The nanobody covered a strand-built face of small ribosomal subunit protein bS6 from Chloroflexota, along with the loops at its edges. This surface mixed aliphatic and aromatic side chains with acidic and basic ones. Every structure and binding outcome below was computed, and nothing was measured.

Target sequence: MRHYELTYIIASDVDEEAFNKALAQVQQWVEELGGRITETHRWGRRKLAYQIREYTEGHYVTQQLELPPQATKALERNLRLYVPIIRYLLVRADE

Starting nanobody, the first lead: DVQLVESGGGLVQPGGSLRLSCAASESDFSLDIWAWYRQGPGEQRELVAVITSRGNTAYADSVKGRFTISRDNAKNMVYLLMSNLRPEDTAVYYCNRWFLSPWGQGTQVTVSS

Predicted complex (target, then binder):
Amino acid sequence: MRHYELTYIIASDVDEEAFNKALAQVQQWVEELGGRITETHRWGRRKLAYQIREYTEGHYVTQQLELPPQATKALERNLRLYVPIIRYLLVRADE
Amino acid sequence: DVQLVESGGGLVQPGGSLRLSCAASESDFSLDIWAWYRQGPGEQRELVAVITSRGNTAYADSVKGRFTISRDNAKNMVYLLMSNLRPEDTAVYYCNRWFLSPWGQGTQVTVSS
């Protein structure tokens, strides 16, 4: 198990139900890959550095993860293919 | 909105070193994820280094082992120490919170003999 910080941007045009579904989907992937989410920080809606698809804003979420290091590629692939998440950043924590 | 001032660029010979500085005027500095980007001639802006609110770092493969990002939360400063510079590192360097606007003017780094 290693610690990671995962930040992702959810499309600004989702409603509350779709937003919560996106959070639940990320949690499910982490758990299916043998990990767990230990903290969640919701930044709220923020203006993006540049437009991604049709979005100029997005919902920022940062989560602290424990995840087997061999599972990070699978998590990143899931994040990359999931339409409601328009960008992500996964950084290994040095603890 | 944040004000961003990059500095420390200049002309340097291959193999040389520079330290870039980024002054930020935002009150939430310590909570943000900070990054350095660069844009070479005719190139798209690329992420070079990132430092999280907890101080964890990641780097582009092209600079790994040569560049070091750091932050000073007390001074609202972000730094990029660049070592063993190469001509391909020539670019305008920008700091920003990860993937947020607005952008500063950047600071020019030129690596040439």

Residues are numbered sequentially along each chain, not by an antibody scheme.

## Design 1

Given Ile33Asn + Phe99Leu, the variant was expected to bind about as well as the current lead. In CDR1, Asn33 replaced a nonpolar contact with target Thr7 by a hydrogen bond. In CDR3, Leu99 kept the phenylalanine's contacts with target Ile9, Ala49, Tyr50 and Arg87 but lost Ile52 and Tyr60. Gains and losses may have cancelled, and neither substitution was kept.

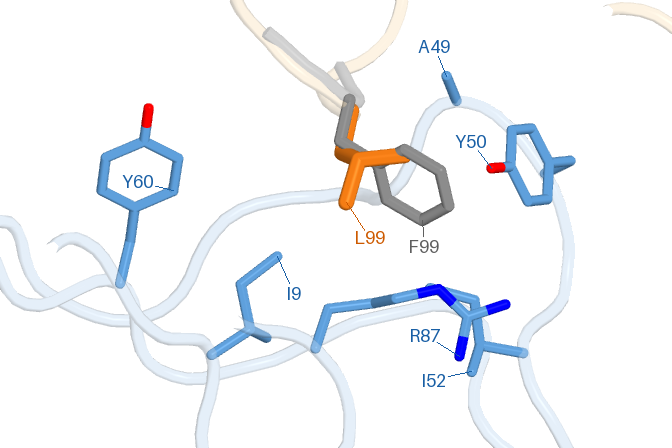
Phe99Leu near target Ile9, Tyr50 and Arg87, with the old side chain gray, the new one orange and target residues blue. Dashes in these pictures mark polar contacts in a single prediction; the discussion ignores those that don't recur across predictions.

## Design 2

Once Arg54Glu was made, the binder was predicted to grip more loosely than the current lead. Arg54, in CDR2, had lain against target Glu5 and Gln64 and formed a salt bridge with Glu39. The variant could not be placed reliably, but an acid among these acids would plausibly be repelled. Arg54 stayed.

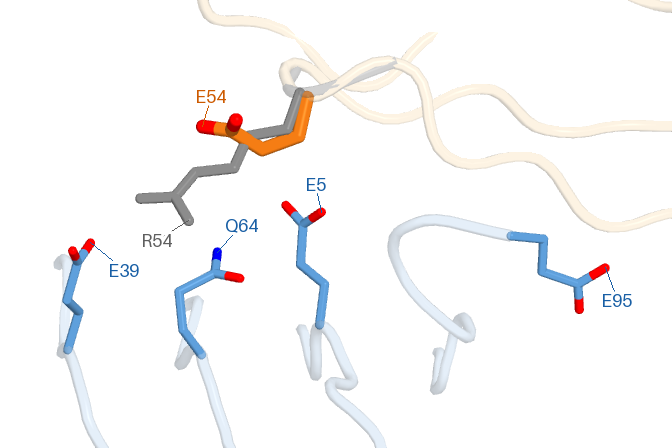
Arg54Glu with target Glu5, Glu39, Gln64 and Glu95.

## Design 3

Phe99Glu raised predicted binding above the current lead's. The glutamate gave up the ring's contacts with target Ile9 and Ile52 but formed a salt bridge with Arg87 and a hydrogen bond with Tyr50. Its backbone bonds to target Ala49 and Tyr60 survived, and the binder's framework Trp103 gained contacts with target Ala49 and Tyr50.

Pairing with the arginine's charge was apparently worth more than the lost hydrophobic packing. This design became the current lead.

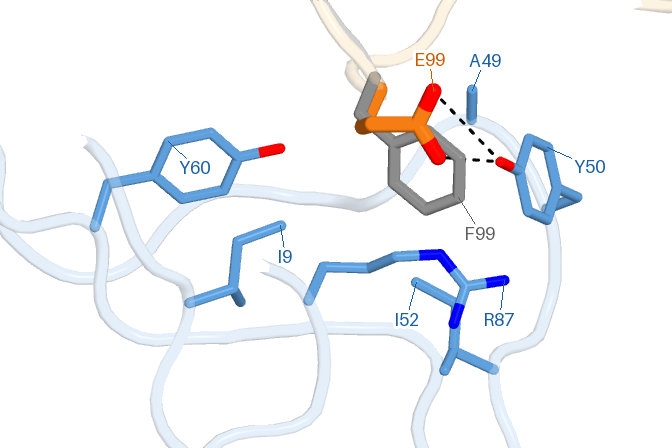
Phe99Glu among target Ile9, Tyr50, Ile52 and Arg87.

## Design 4

Modelling Glu99Lys suggested far poorer binding than the current lead's. Lysine still hydrogen-bonded to target Tyr50, but it put a positive charge beside Arg87 where the salt bridge had been, and the backbone bond to Tyr60 disappeared. Repulsion probably added to the cost, and Glu99 was retained.

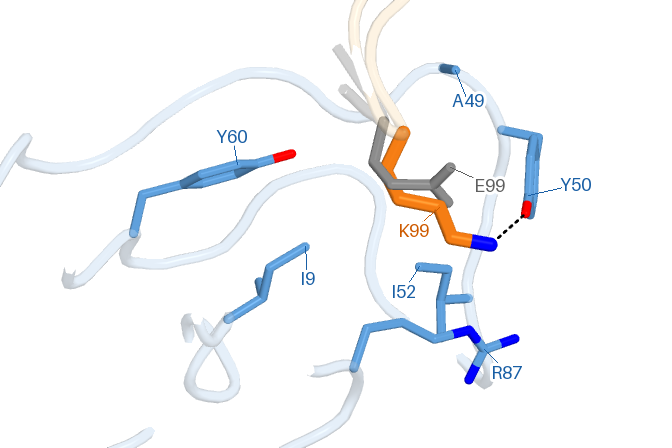
Glu99Lys beside target Tyr50, Tyr60 and Arg87.

## Design 5

The Asn96Pro + Ser101Met variant was predicted to bind worse than the current lead. In CDR3, Asn96 had only grazed target Ala49, and proline made no lasting contact. Met101 kept the backbone bond to target Lys47 and leaned on Ala49, but binder Trp98 and Trp103 both lost contacts. Proline's rigidity or methionine's bulk may have shifted the loop; both were dropped.

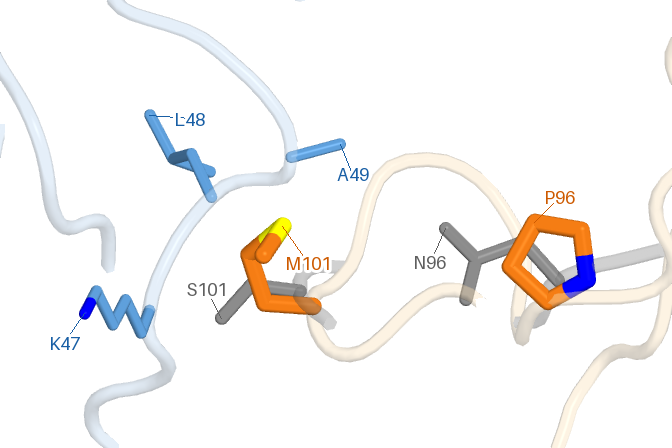
Asn96Pro + Ser101Met near target Lys47, Leu48 and Ala49.

## Design 6

Given Glu99Ile, the variant was expected to fall short of the current lead in binding. Isoleucine recovered nonpolar contacts with target Ile9 and Ile52 but gave up the Arg87 salt bridge and the hydrogen bonds to Tyr50 and Tyr60. Hydrophobic packing again seemed a poor exchange for polar pairing, so the lead stood.

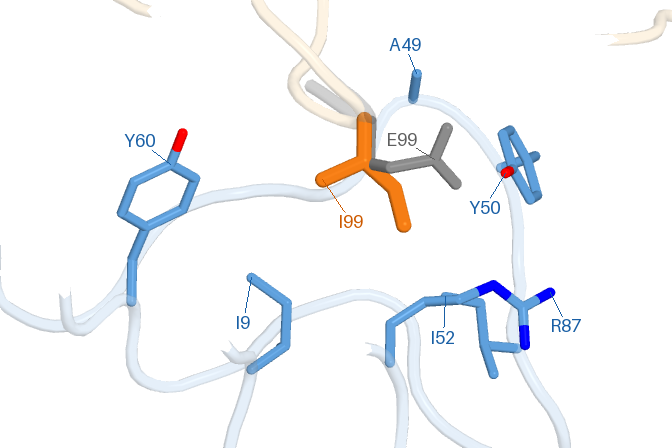
Glu99Ile among target Ile9, Tyr50, Ile52 and Arg87.

## Design 7

With Asp28Asn + Asp32Glu in CDR1, the binder was predicted to grip more tightly than the current lead. Neither aspartate had engaged the target consistently, nor did Asn28. Glu32, one methylene longer than before, reached target Arg46 and formed a salt bridge. Binder Ser101 also gained a hydrogen bond to the backbone of target Leu48.

The salt bridge was the likeliest explanation, although neither substitution was tested alone. Both were carried forward.

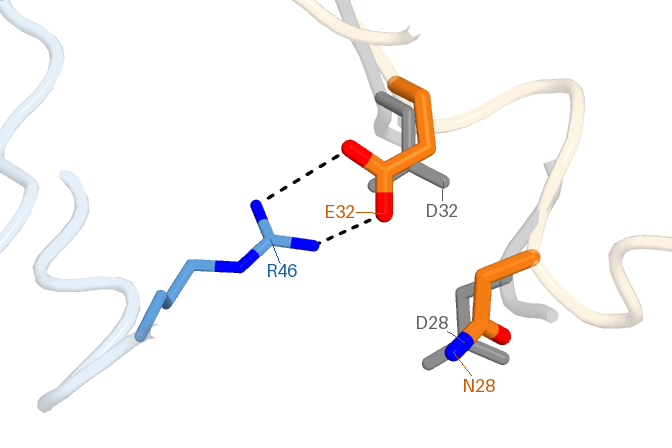
Asp28Asn + Asp32Glu with target Arg46.

## Design 8

Arg54Asn + Trp98Met sent predicted binding far below the current lead's. The pair removed the salt bridge to target Glu39 and the CDR3 indole that had spread across target Thr7, Ile9, Tyr60, Arg87, Tyr88 and Leu89. No dependable binding mode emerged, and the cost could not be divided between the substitutions. Both were discarded.

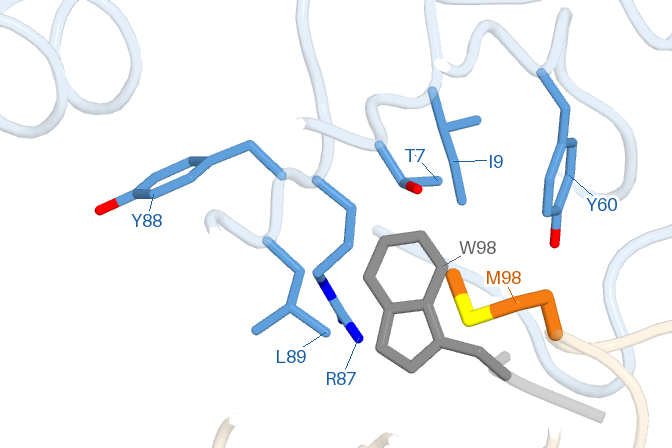
Trp98Met with target Thr7, Ile9, Tyr60, Arg87, Tyr88 and Leu89.

## Design 9

Modelling Glu99Gln + Ser101Ala suggested poorer binding than the current lead's. Glutamine kept the hydrogen bonds to target Ala49, Tyr50 and Tyr60 but, being neutral, lost the Arg87 salt bridge. Alanine lacked the hydroxyl that had bonded to the backbone of target Leu48. Either loss could have mattered, and neither substitution was kept.

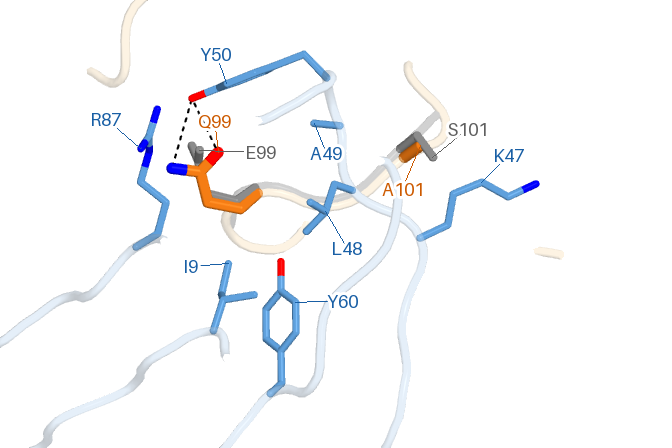
Glu99Gln + Ser101Ala near target Leu48, Tyr50 and Arg87.

## Design 10

The Trp98Tyr variant was predicted to bind worse than the current lead. Tyrosine held only the contact with target Leu89 and a backbone bond to Tyr60, letting go of Thr7, Ile9, Arg87 and Tyr88. The smaller ring apparently could not span this patch of the sheet, so Trp98 stayed.

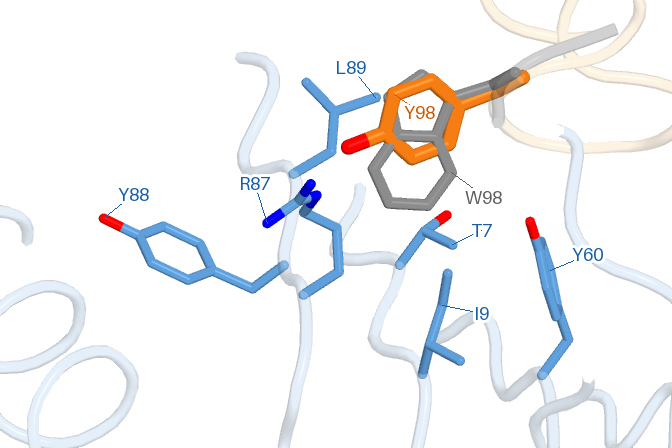
Trp98Tyr over target Thr7, Ile9, Tyr60 and Leu89.

## Design 11

Given Asn56Leu, the variant was expected to fall far short of the current lead in binding. This CDR2 asparagine had hydrogen-bonded to target Glu5 and the backbone of Asp94. Leucine, similar in size but nonpolar, kept only the contact with target Ala93, and binder Arg54 slipped off target Glu5. The lost hydrogen bonds probably explained the drop, and Asn56 stayed.

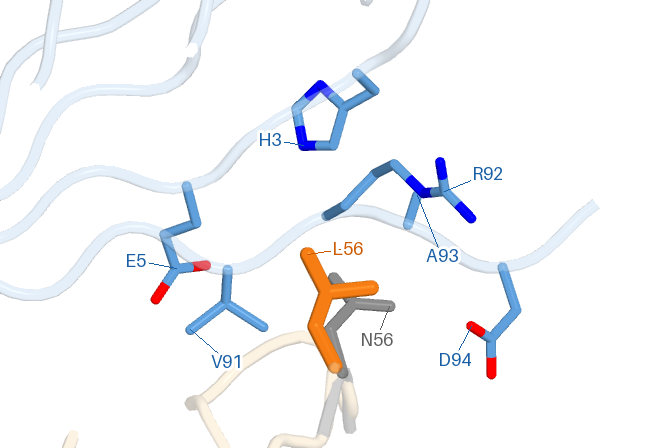
Asn56Leu near target Glu5, Ala93 and Asp94.

## Design 12

Once Leu100Phe was made, the binder was predicted to grip far more loosely than the current lead. In CDR3, Leu100 had rested against target Arg46 and Tyr60. Phenylalanine traded Tyr60 for Lys47, and neighbouring binder Ser101 lost its backbone bond to target Lys47. The ring may have been too bulky for the site, and it was not kept.

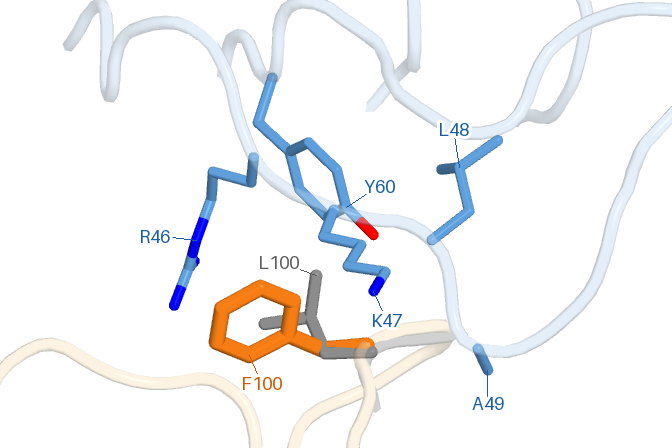
Leu100Phe among target Arg46, Lys47 and Tyr60.

## Design 13

Thr57Ser left predicted binding about level with the current lead's. Both threonine and serine at this CDR2 position merely brushed target Val91, so the missing methyl group probably had little to contribute. The lead kept Thr57.

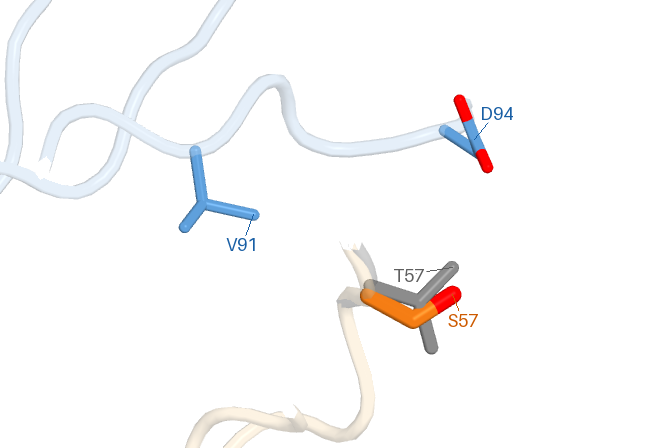
Thr57Ser near target Val91 and Asp94.

## Design 14

Modelling Asn56Arg + Ser101Arg suggested far poorer binding than the current lead's. Long, charged side chains replaced small ones that had hydrogen-bonded to target Glu5 and Asp94 (from position 56) and Leu48 (from position 101). The variant's placement was too uncertain to assign contacts, though crowding at either site was plausible. Both arginines were dropped.

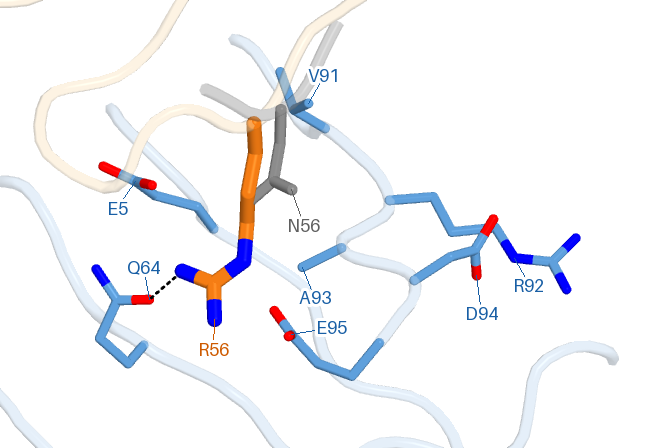
Asn56Arg with target Glu5, Ala93, Asp94 and Glu95.

## Design 15

The Asn56His variant was predicted to bind worse than the current lead. Like leucine, histidine touched target Ala93 but lost the bonds to Glu5 and Asp94, and binder Arg54 again left target Glu5. Polarity alone seemed insufficient without the reach and geometry of the asparagine amide, which was retained.

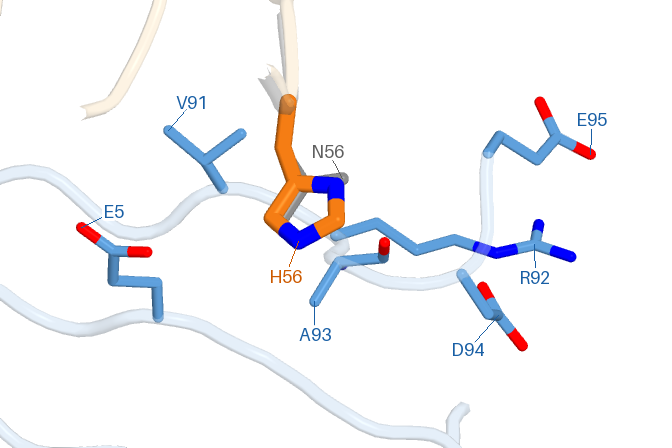
Asn56His near target Glu5, Ala93 and Asp94.

## Design 16

Given Leu31Glu, the variant was expected to surpass the current lead in binding. In CDR1, leucine had only skimmed target Trp43, whereas glutamate settled against it, as its methylene groups can against an aromatic ring. No new salt bridge or hydrogen bond appeared, so the contacts explained the gain only in part. This design became the current lead.

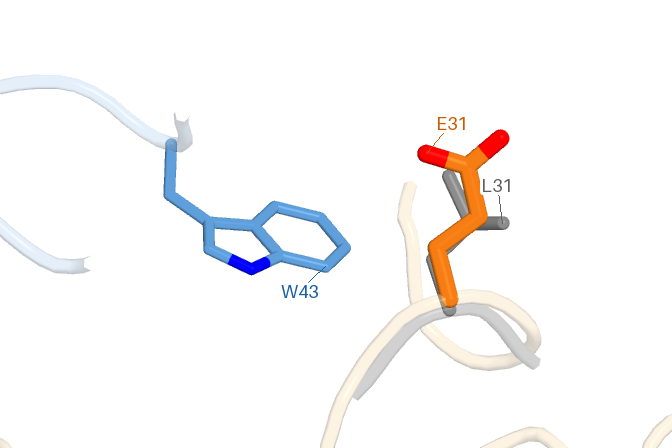
Leu31Glu beside target Trp43.

## Design 17

With Ile33Pro + Ser101Tyr, the binder was predicted to grip far more loosely than the current lead. Ile33 had touched target Thr7 and Leu89, while proline met Trp43 instead. Tyr101 lay along target Lys47 but lost the bond to the Leu48 backbone, and the salt bridge between binder Glu99 and target Arg87 broke. Either substitution could have disturbed the fit, and neither was kept.

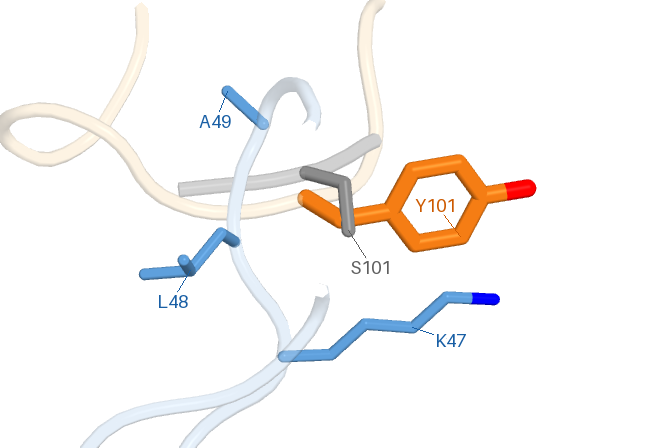
Ser101Tyr beside target Lys47, Leu48 and Ala49.

## Design 18

Leu100Thr lifted predicted binding above the current lead's. Threonine stayed against target Arg46 and replaced leucine's nonpolar contact with Tyr60 by a hydrogen bond, although binder Trp98 lost its backbone bond to that tyrosine. A compact side chain with a hydroxyl seemed to suit a site where phenylalanine had fared poorly. The substitution was carried forward.

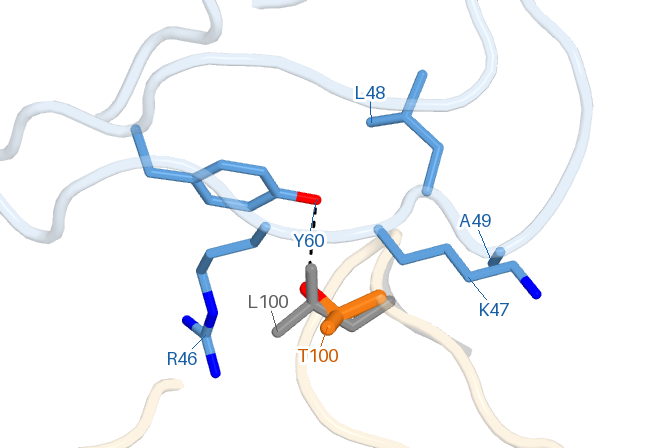
Leu100Thr among target Arg46, Lys47 and Tyr60.

## Design 19

Modelling Glu99Leu + Thr100Leu suggested far poorer binding than the current lead's. Leu99 made nonpolar contacts with target Ile9, Tyr50 and Arg87 but lost the salt bridge and the Tyr50 hydrogen bond. Leu100 undid the preceding gain, giving up threonine's bond to target Tyr60. Given the earlier single substitutions at these positions, both probably contributed, and the lead stood.

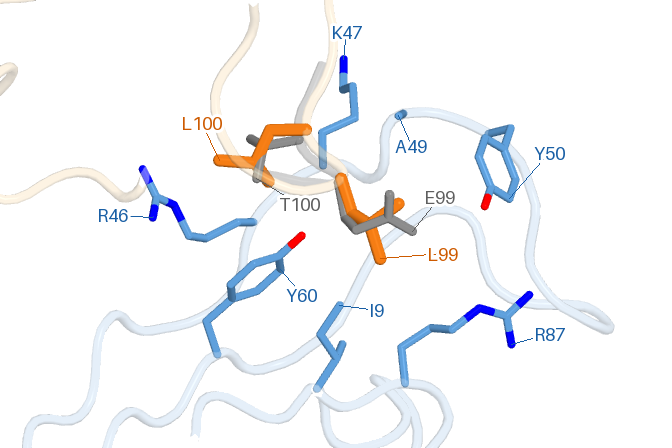
Glu99Leu + Thr100Leu near target Arg46, Tyr50, Tyr60 and Arg87.

## The final design

Design 18 was the best overall, carrying Asp28Asn + Leu31Glu + Asp32Glu + Phe99Glu + Leu100Thr. It was predicted to bind far better than the starting nanobody, with a confidently modelled interface.

Final sequence: DVQLVESGGGLVQPGGSLRLSCAASESNFSEEIWAWYRQGPGEQRELVAVITSRGNTAYADSVKGRFTISRDNAKNMVYLLMSNLRPEDTAVYYCNRWETSPWGQGTQVTVSS

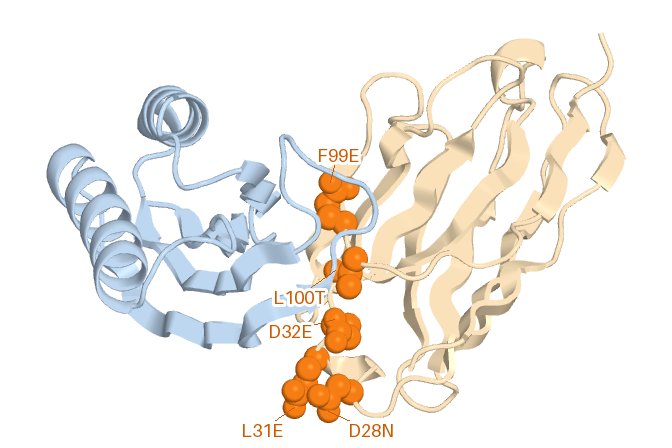
The final complex, with the target pale blue, the binder pale orange and side chains that differ from the start as orange spheres.

## What this target wants from a binder

In CDR3, the predictions favored tryptophan at position 98 to cover the sheet around target Ile9 and Leu89, glutamate at 99 to pair with target Arg87 and Tyr50, and threonine at 100 to bond with target Tyr60. Serine at 101, running along the target backbone at Lys47, was never improved on, though it was only changed alongside other residues.

In CDR2, they favored arginine at 54 facing target Glu39, and asparagine at 56 bridging target Glu5 and Asp94. In CDR1, they favored glutamate at 31 against target Trp43 and, less certainly, glutamate at 32 opposite target Arg46.

The predictions argued against like charges at binder positions 54 and 99, a smaller ring at 98, a bulky ring at 100, and replacing the amide at 56. Overall, they favored one broad aromatic anchor surrounded by complementary charges and well-placed hydrogen bonds over extra hydrophobic bulk.